Optimizing a nanobody against HypA, one step at a time

The target here is the hydrogenase maturation factor HypA from Bacteria, a protein involved in supplying nickel to hydrogenases. The sequence used may be one domain of it.

Target, HypA: MHEVHIVRELVSKIDREAAAQGARRVTRVHLKFNPLTSHDGEHVQFCFDIVKGESRLLKEAALALTEIPPLVRCRKCGHEFKAHELPDICPQCDSVDLQPVHSTDMTVEGFDIEQ

Starting nanobody: QVQLVESGGGLVQAGGSLRLSCAVSGRTSSINLMGWFRQAPGKEREFVATISRLGLFPLYADSVKGRFTISRDTAKNMVFLQMNSLKIEDTALYYCAVGAGRRYRPFDEQDTFDYWGQGTQVTVSS

This is the structural model for those sequences.
Amino acid sequence: MHEVHIVRELVSKIDREAAAQGARRVTRVHLKFNPLTSHDGEHVQFCFDIVKGESRLLKEAALALTEIPPLVRCRKCGHEFKAHELPDICPQCDSVDLQPVHSTDMTVEGFDIEQ
Amino acid sequence: QVQLVESGGGLVQAGGSLRLSCAVSGRTSSINLMGWFRQAPGKEREFVATISRLGLFPLYADSVKGRFTISRDTAKNMVFLQMNSLKIEDTALYYCAVGAGRRYRPFDEQDTFDYWGQGTQVTVSS
């Protein structure tokens, strides 16, 4: 549910941008996602494969998906680091009291078009 | 065919702000990607920020995220970089670049950009 709305918005934005660039179609979308937002790659891929059919330009696009370890800050000692999994522990003080820094759900890194 | 003129660089104290501008002229109708790169002495040129034709996909290097904002004025063919909370390590020659190619991988790929300005110096002092 949550992911479907996010993916639909991304597909709509890519469609608009690609159309403005004179694209005949979009062949690949490069997307990074934040695993801290409870998304997994299989679910994101599934949503994209369904939603892309709503766009004439993206209906045959492939998804190139990359997982990004998010930046977190330890609330106990202030150390900032890239979390590898959740829950994670602060490498400096072993606290589990962590907060996300600049957390984003998904980021479009780019897309490939045919003109 | 495309000319780029950067401005707005200078000397500023750490914690301060600067706004860079890039005026794009010539055959601009095919420009689909605009961005900023920087090169510090003894280092390779690195990505700072890019923005797509409609402005729907602004992207930033991790080192500047939350401090720098890229924007554009489509009517005037200008690209801007607002730099806040400047750090000594932001000292570099800043280049405006634009891409007129048919493929978009705006991040890490200097090859995506077809035209480059000569750069404007930003120096951050303590």
């Amino acid at each position: 549910m949550h992911e479907v709305h996010i993916v639909r918005e991304l597909v709509s934005k890519i469609d608009r941008e690609a159309a403005a660039q004179g694209a005949r179609r979009v062949t690949r979308v490069h997307l990074k996602f934040n695993p801290l937002t409870s998304h997994d790659g299989e679910h994101v891929q599934f949503c994209f494969d369904i939603v892309k059919g709503e766009s004439r330009l993206l209906k045959e696009a492939a998804l190139a998906l990359t997982e990004i370890p998010p930046l977190v800050r330890c609330r106990k000692c202030g150390h900032e680091f890239k979390a590898h999994e959740l829950p994670d522990i602060c490498p400096q003080c072993d606290s589990v009291d962590l907060q996300p820094v600049h957390s984003t759900d998904m980021t479009v890194e780019g897309f490939d078009i045919e003109q | 065919q495309v000319q780029l003129v950067e401005s707005g660089g200078g000397l500023v104290q750490a914690g301060g702000s600067l706004r860079l501008s890039c005026a794009v002229s010539g055959r601009t109708s095919s420009i689909n990607l605009m961005g900023w790169f920087r090169q510090a002495p003894g280092k390779e040129r690195e990505f700072v920020a890019t923005i797509s034709r409609l402005g729907l996909f602004p992207l930033y290097a991790d080192s500047v995220k939350g401090r720098f904002t890229i924007s554009r004025d489509t009517a005037k063919n200008m690209v801007f970089l607002q730099m806040n909370s400047l750090k000594i390590e932001d000292t570099a020659l800043y280049y405006c670049a634009v891409g007129a190619g048919r493929r978009y991988r705006p991040f890490d790929e200097q090859d995506t950009f077809d035209y480059w300005g000569q750069g404007t110096q930003v120096t951050v002092s303590s």

Residue numbers simply count along each chain as shown, so they are not standard antibody numbering. Every structure and every binding result below came from a structure prediction model; nothing was measured in an assay.

The starting nanobody was modelled against one helix of HypA and the strands beside it. Its CDR2 lay along the helix: Ser52, Arg53 and Leu54 all contacted the target's Glu17, Leu56 sat against Lys13 and Arg16, and Phe57 reached from the helix across to Val108 and Phe111 on a strand. CDR1 contributed Asn32, resting on Gln21. CDR3 lay by the strands, where Arg103 formed a salt bridge with Asp112, Arg105 lay against His30, Pro106 against Glu109 and Phe107 against Gly110. At each step, swaps were made to the best design so far, called the parent.

1. The first step combined three swaps: leucine 54 to arginine, tyrosine 104 to phenylalanine and proline 106 to arginine. The variant was predicted to bind about as strongly as the parent, so the starting design stayed. Leu54 had nestled against the target's Arg16, Glu17 and Ala20. Arg54 kept Glu17 and Ala20 but brought its positive charge close to Arg16. In CDR3, Arg106 gained a salt bridge with Glu109 and a contact with His30, while residue 104 made only slight contact either way. Perhaps the favorable charge pairing at 106 offset the unfavorable one at 54.

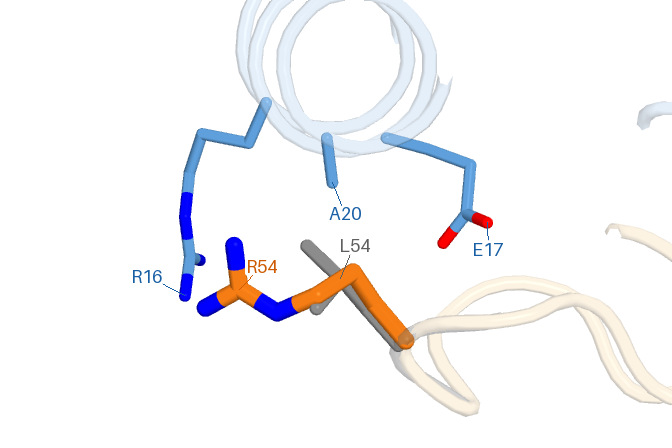
Close-up of leucine 54 to arginine near the target's Arg16, Glu17 and Ala20, with the old side chain in gray, the new one in orange and the target's residues in blue. Throughout, dashed lines are the polar contacts of just the one model drawn; some don't hold up in repeat predictions, and the text doesn't count them.

2. Next came leucine 33 to alanine, tyrosine 104 to phenylalanine and arginine 105 to tyrosine. With these made, recognition of HypA was expected to continue essentially unaltered, and the parent was kept. Residue 33 had no steady contact with the target before or after. Phe104 gained a backbone hydrogen bond with the target's Phe111, and Tyr105 kept Arg105's place against His30 while adding Glu109. These small gains did not show up in the ranking, and the contacts don't say why.

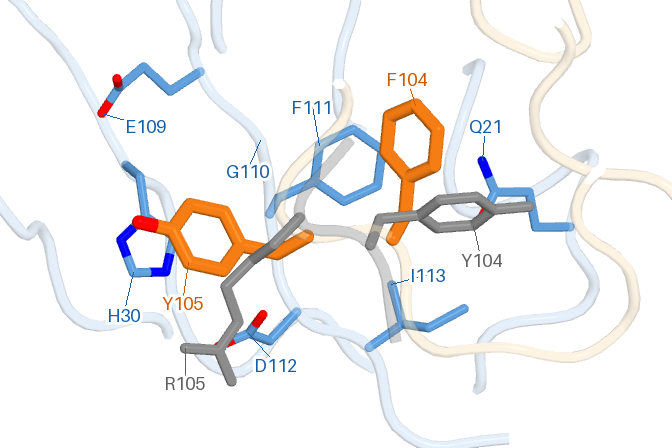
Close-up of tyrosine 104 to phenylalanine and arginine 105 to tyrosine, with target residues including His30, Glu109, Phe111 and Asp112.

3. This step took serine 52 to proline, tyrosine 104 to arginine and phenylalanine 107 to tyrosine. Modelled in complex with the target, the variant seemed a weaker binder, and it was dropped. Ser52 had both touched the target's Glu17 and hydrogen-bonded to it; Pro52 kept the touch but lost the hydrogen bond. Arg104 made only slight contact with Asp112, and Tyr107 stayed against Gly110 as Phe107 had. Proline's side chain cannot hydrogen-bond, which may account for part of the drop, but three swaps moved together.

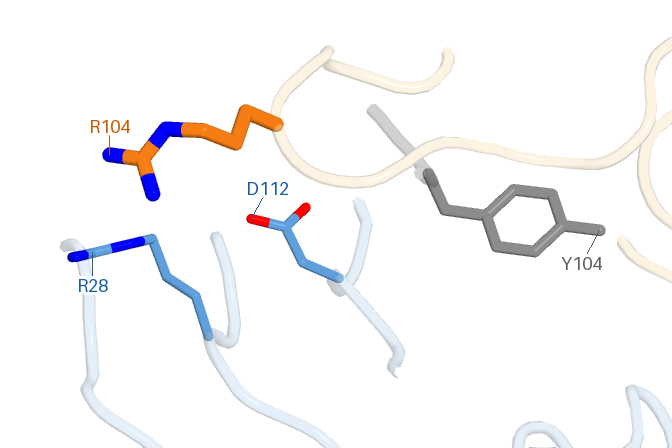
Close-up of tyrosine 104 to arginine, with the target's Arg28 and Asp112 and the old binder laid onto the new pose.

4. Three neighbors in CDR3 changed: arginine 103 to valine, arginine 105 to leucine and proline 106 to leucine. The variant was predicted to bind more strongly than the parent, and all three swaps were carried forward. On paper it gave something up, since Arg103's salt bridge with the target's Asp112 disappeared and Val103 only grazed that residue. Leu105 left His30 for light contact with Glu109, Gly110 and Phe111, Leu106 held on to Glu109, and the unchanged Phe107 gained a backbone hydrogen bond with Glu109. A greasier CDR3 may suit this strand better, though the step can't say which swap mattered.

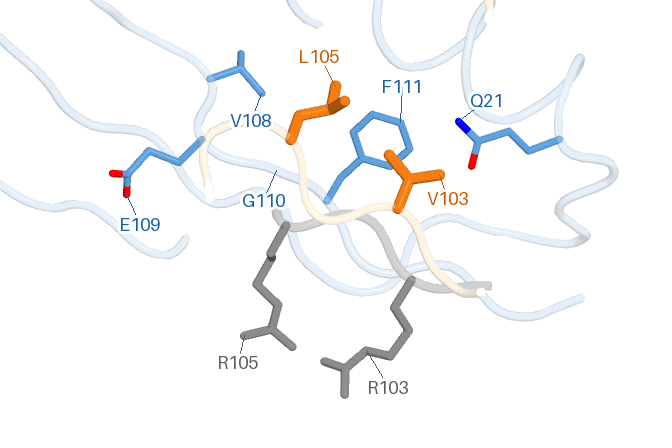
Close-up of arginine 103 to valine and arginine 105 to leucine, with target residues including Val108, Glu109, Gly110 and Phe111 and the old binder laid onto the new pose.

5. A single swap in CDR1 followed, asparagine 32 to aspartate. Recognition of the target was predicted to deteriorate badly, and the parent stood. Asn32 had rested on the target's Gln21; with Asp32 the model gave no trustworthy placement, so there are no new contacts to read. The two side chains are nearly the same size, so the added negative charge is the likeliest culprit.

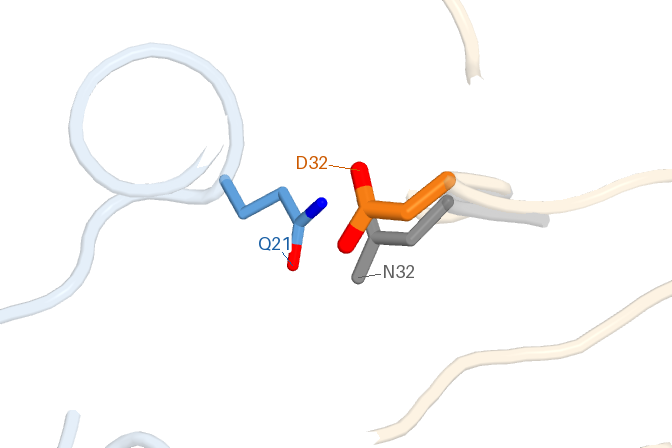
Close-up of asparagine 32 to aspartate by the target's Gln21, with the variant laid onto the earlier design's pose.

6. Serine 52 to threonine was also tested alone. This variant was modelled as a stronger binder than the parent, and Thr52 was carried forward. Like Ser52, it hydrogen-bonded to the target's Glu17 and sat against it. Elsewhere, Phe107 picked up contact with Val108. Threonine keeps serine's hydroxyl and adds a methyl group, so a little extra contact surface is a reasonable guess at the cause.

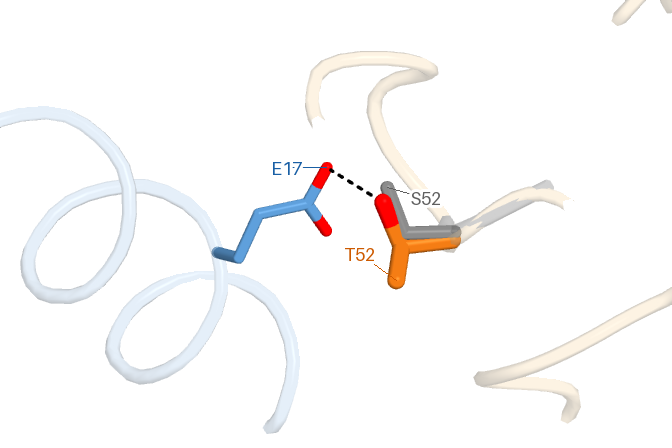
Close-up of serine 52 to threonine beside the target's Glu17.

7. Here the swaps were glycine 55 to glutamate, phenylalanine 57 to tryptophan and tyrosine 104 to aspartate. The variant was predicted to bind far less strongly than the parent and was discarded. In the parent, Gly55 gave a backbone hydrogen bond to the target's Glu17, Phe57 covered Lys13, Ile14, Glu17 and Val108, and Tyr104 lay on Asp112. None of the new side chains was placed reliably. Glu55 and Asp104 would each put a negative charge near an acidic target residue, a plausible problem, but the blame can't be divided.

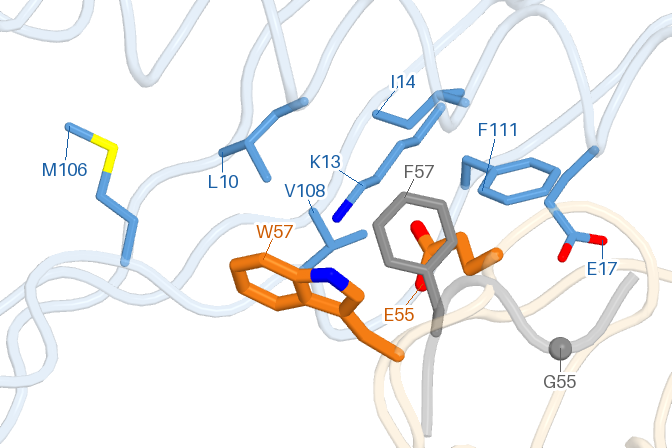
Close-up of glycine 55 to glutamate and phenylalanine 57 to tryptophan, with target residues including Lys13, Ile14, Glu17 and Val108 and the variant laid onto the earlier design's pose.

8. Phenylalanine 107 to tyrosine was now made on its own. Binding was predicted to be weaker than the parent's, so Phe107 stayed. Tyr107 kept its backbone hydrogen bond with the target's Glu109 and its contacts with Glu109, Gly110 and Phe111, but lost Val108. Nearby, Val103 and Leu105 lost backbone hydrogen bonds with Ile113 and Phe111. The added hydroxyl may sit poorly beside a greasy residue like Val108.

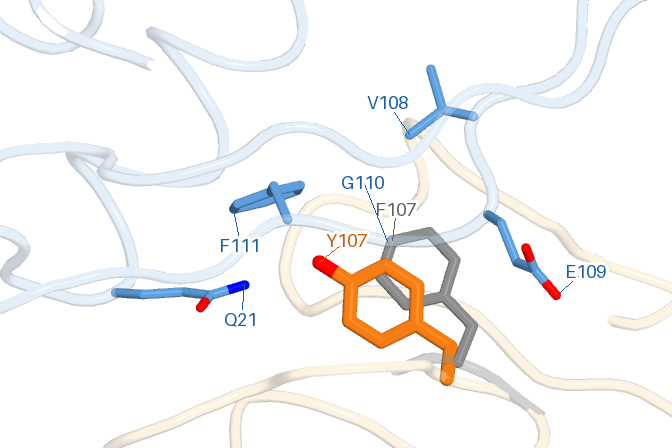
Close-up of phenylalanine 107 to tyrosine, with target residues including Val108, Glu109, Gly110 and Phe111.

9. Three CDR2 swaps went in together: threonine 52 to isoleucine, leucine 54 to arginine and phenylalanine 57 to tryptophan. The computed result was a much weaker binder, and the parent was kept. All three positions had met the target's Glu17, and none could be placed with confidence afterwards. Isoleucine has no hydroxyl, so Thr52's hydrogen bond to Glu17 could not survive. That may have contributed, alongside whatever the other two did.

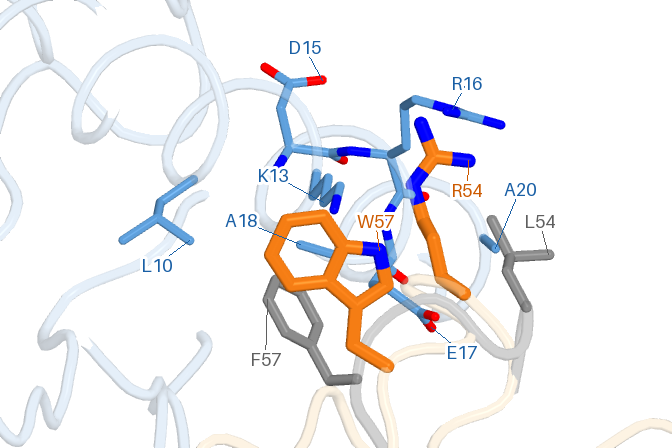
Close-up of leucine 54 to arginine and phenylalanine 57 to tryptophan, with target residues including Lys13, Arg16, Glu17 and Ala20 and the variant laid onto the earlier design's pose.

10. The next set was leucine 54 to isoleucine, glycine 55 to glutamine and leucine 105 to phenylalanine. With it, recognition of HypA was predicted to deteriorate sharply, and the parent remained. Leu54 had lain on the target's Arg16, Glu17 and Ala20, Gly55 had supplied its backbone hydrogen bond to Glu17, and Leu105 had paired with Phe111 through both backbone and side chain. No dependable pose came back. Glutamine puts a side chain where glycine has none, which may have crowded the helix, but that is only one candidate of three.

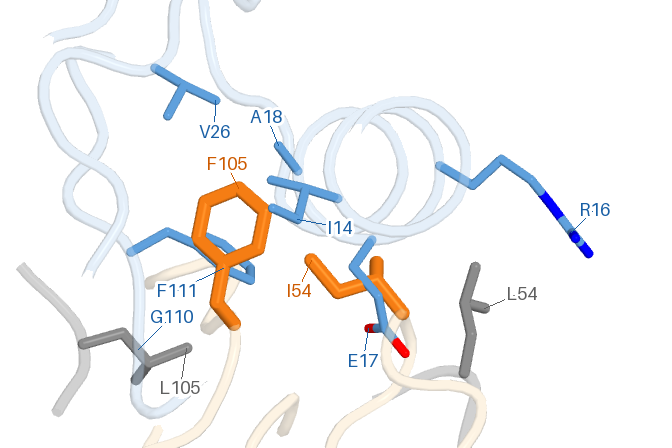
Close-up of leucine 54 to isoleucine and leucine 105 to phenylalanine, with target residues including Arg16, Glu17, Gly110 and Phe111 and the variant laid onto the earlier design's pose.

11. Arginine 53 to lysine was tried alone. The variant was predicted to bind about as strongly as the parent, which stayed unchanged. Both residues made a backbone hydrogen bond to the target's Glu17 and touched Ala20. With charge and contacts both preserved, a level result is easy to accept.

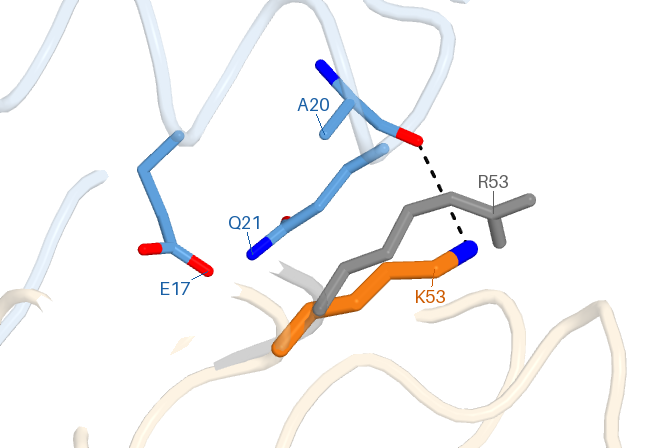
Close-up of arginine 53 to lysine, with the target's Glu17, Ala20 and Gln21.

12. This step joined phenylalanine 57 to tyrosine, leucine 105 to isoleucine and phenylalanine 107 to leucine. In the model it appeared a far weaker binder, and it was rejected. Phe57 had covered the target's Lys13, Ile14, Glu17 and Val108, while Leu105 and Phe107 had lined the strand from Val108 to Phe111. None of the replacements had a reliable position. Leu107 gives up an aromatic ring that had touched four target residues, a possible loss, though the step can't isolate it.

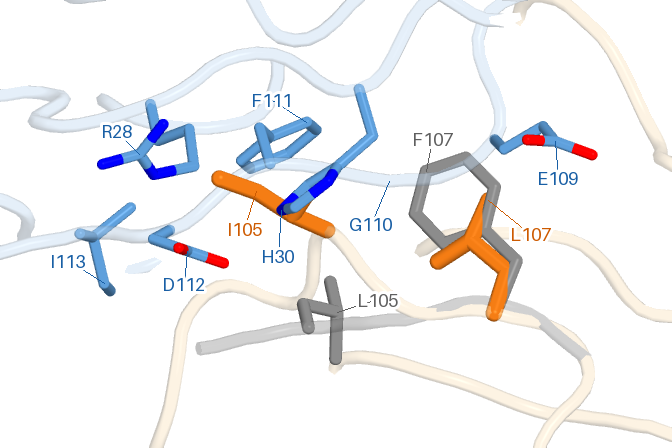
Close-up of leucine 105 to isoleucine and phenylalanine 107 to leucine, with target residues including His30, Glu109, Gly110 and Phe111 and the variant laid onto the earlier design's pose.

13. Arginine 53 to lysine returned, now with phenylalanine 57 to leucine and tyrosine 104 to arginine. The variant was predicted to bind more strongly than the parent, and all three swaps were carried forward. Lys53 repeated its earlier contacts. Leu57 kept the target's Lys13, Ile14, Glu17 and Val108 and added Phe111; Arg104 still lay on Asp112, and Val103 gained Ile113 and Gln115. Arg104's positive charge beside acidic Asp112 is a sensible match, but the gain can't be pinned on it or on Leu57.

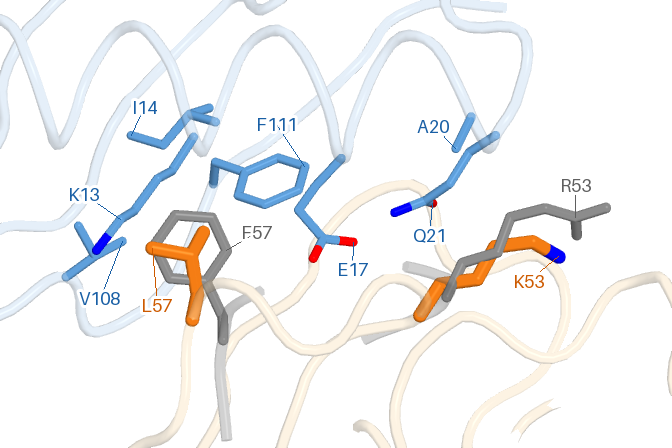
Close-up of arginine 53 to lysine and phenylalanine 57 to leucine, with target residues including Lys13, Glu17, Val108 and Phe111.

14. Leucine 54 to asparagine, glycine 55 to histidine and leucine 57 to valine were combined next. Predicted binding fell far below the parent's, and none was kept. Leu54 and Leu57 had been greasy contacts along the target's helix, with Gly55 between them hydrogen-bonding to Glu17 through its backbone. No confident arrangement replaced them. Asparagine is polar and valine is smaller than leucine, so lost greasy contact is a fair guess.

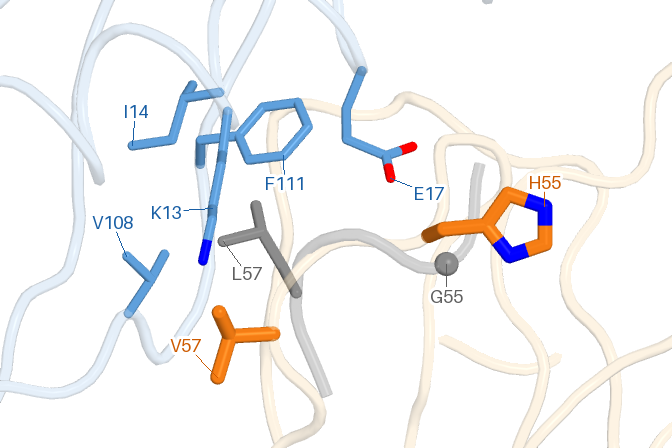
Close-up of glycine 55 to histidine and leucine 57 to valine, with target residues including Lys13, Ile14, Glu17 and Phe111 and the variant laid onto the earlier design's pose.

15. The swaps here were asparagine 32 to aspartate, glycine 55 to aspartate and leucine 56 to tyrosine. Recognition was again expected to deteriorate greatly, and the parent held. Asn32 now hydrogen-bonded to the target's Gln21 as well as touching it, Gly55 bonded to Glu17, and Leu56 lay over Lys13, Arg16 and Glu17. No pose could be trusted after the swaps. Asp32 had done similar damage alone, so it may be enough to explain this; the other two remain untested.

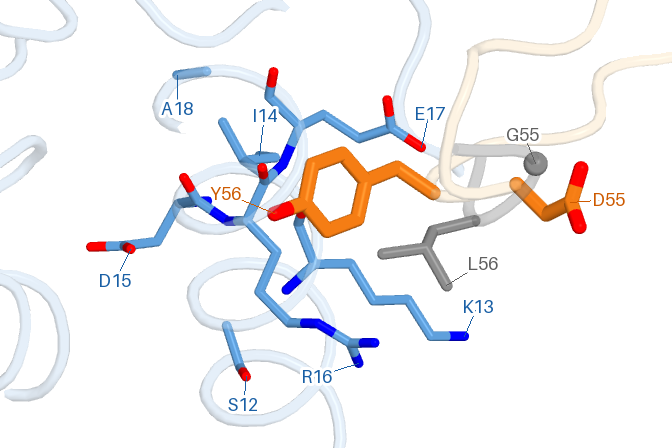
Close-up of glycine 55 to aspartate and leucine 56 to tyrosine, with target residues including Lys13, Arg16 and Glu17 and the variant laid onto the earlier design's pose.

16. Leucine 54 to asparagine came back, with glycine 55 to tyrosine and leucine 59 to tyrosine. The variant was modelled as a much weaker binder and was dropped. Leu54 and Gly55 had their usual places by the target's Glu17, and Leu59 rested on Glu109; none of the new residues was placed reliably. Tyr55 would add a bulky ring where there had been no side chain, a likely but unproven source of trouble.

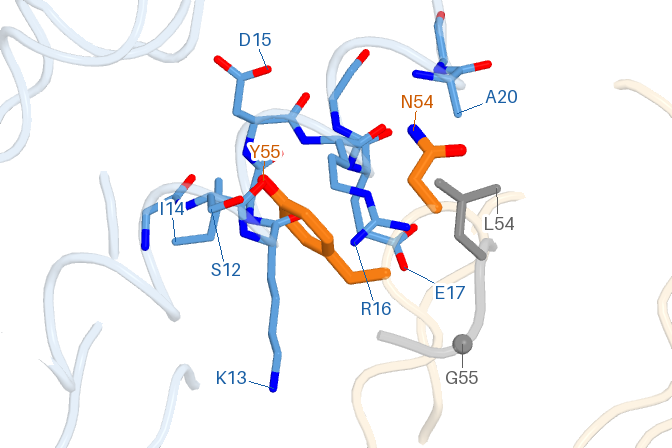
Close-up of leucine 54 to asparagine and glycine 55 to tyrosine, with target residues including Lys13, Arg16, Glu17 and Ala20 and the variant laid onto the earlier design's pose.

17. The swaps were arginine 104 to glycine, leucine 106 to valine and aspartate 108 to tryptophan. Predicted binding was about level with the parent, which was retained. Gly104 replaced Arg104's contact with a backbone hydrogen bond to the target's Asp112, Val106 kept His30 and added Glu109, and Trp108 hydrogen-bonded to Glu109, where Asp108 had brought like charge. Against that, Val103 lost its contacts with Ile113 and Gln115. Gains and losses may simply have cancelled.

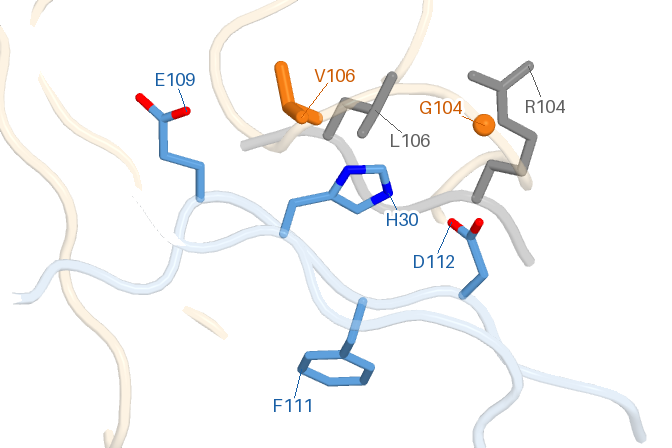
Close-up of arginine 104 to glycine and leucine 106 to valine, with the target's His30, Glu109, Phe111 and Asp112.

The best design overall was therefore the parent set at step 13, predicted to bind far more strongly than the starting nanobody. It carries Thr52, Lys53, Leu57, Val103, Arg104, Leu105 and Leu106.

Final design: QVQLVESGGGLVQAGGSLRLSCAVSGRTSSINLMGWFRQAPGKEREFVATITKLGLLPLYADSVKGRFTISRDTAKNMVFLQMNSLKIEDTALYYCAVGAGRVRLLFDEQDTFDYWGQGTQVTVSS

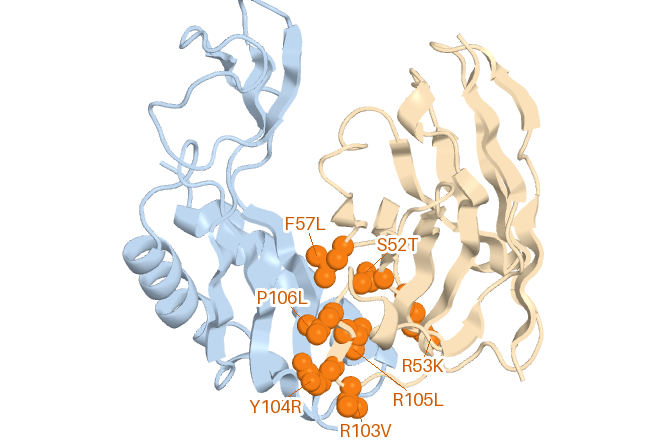
The whole final complex, with the target in pale blue, the binder in pale orange and the side chains that differ from the start as orange spheres.

What does this target want from a binder? The predictions favor a CDR2 that lies closely along the helix around Glu17. Position 52 wants a small side chain with a hydroxyl, threonine ahead of serine. Position 53 accepts arginine or lysine. Leucine is the safest choice at 54; arginine there was tolerated in one combination, but arginine, isoleucine and asparagine all featured in failed ones. Keep glycine at 55: five different replacements each appeared in a much weaker variant, though never alone. At 57, leucine and phenylalanine both worked, while tryptophan, tyrosine and valine appeared only in failures. Leucines 56 and 59 are best left alone, on thinner evidence.

In CDR1, keep asparagine 32, since aspartate was harmful by itself. In CDR3, the predictions favor a greasy stretch against the strand, with valine at 103 and leucine at 105 and 106, though these arrived together and 106 also tolerated other residues. Phenylalanine 107 should stay, as even tyrosine cost predicted binding. Position 104 is forgiving: arginine suits Asp112, and phenylalanine and glycine each appeared in variants that held level. Above all, avoid adding negative charge near Gln21, and be wary of it near Glu17 and Asp112.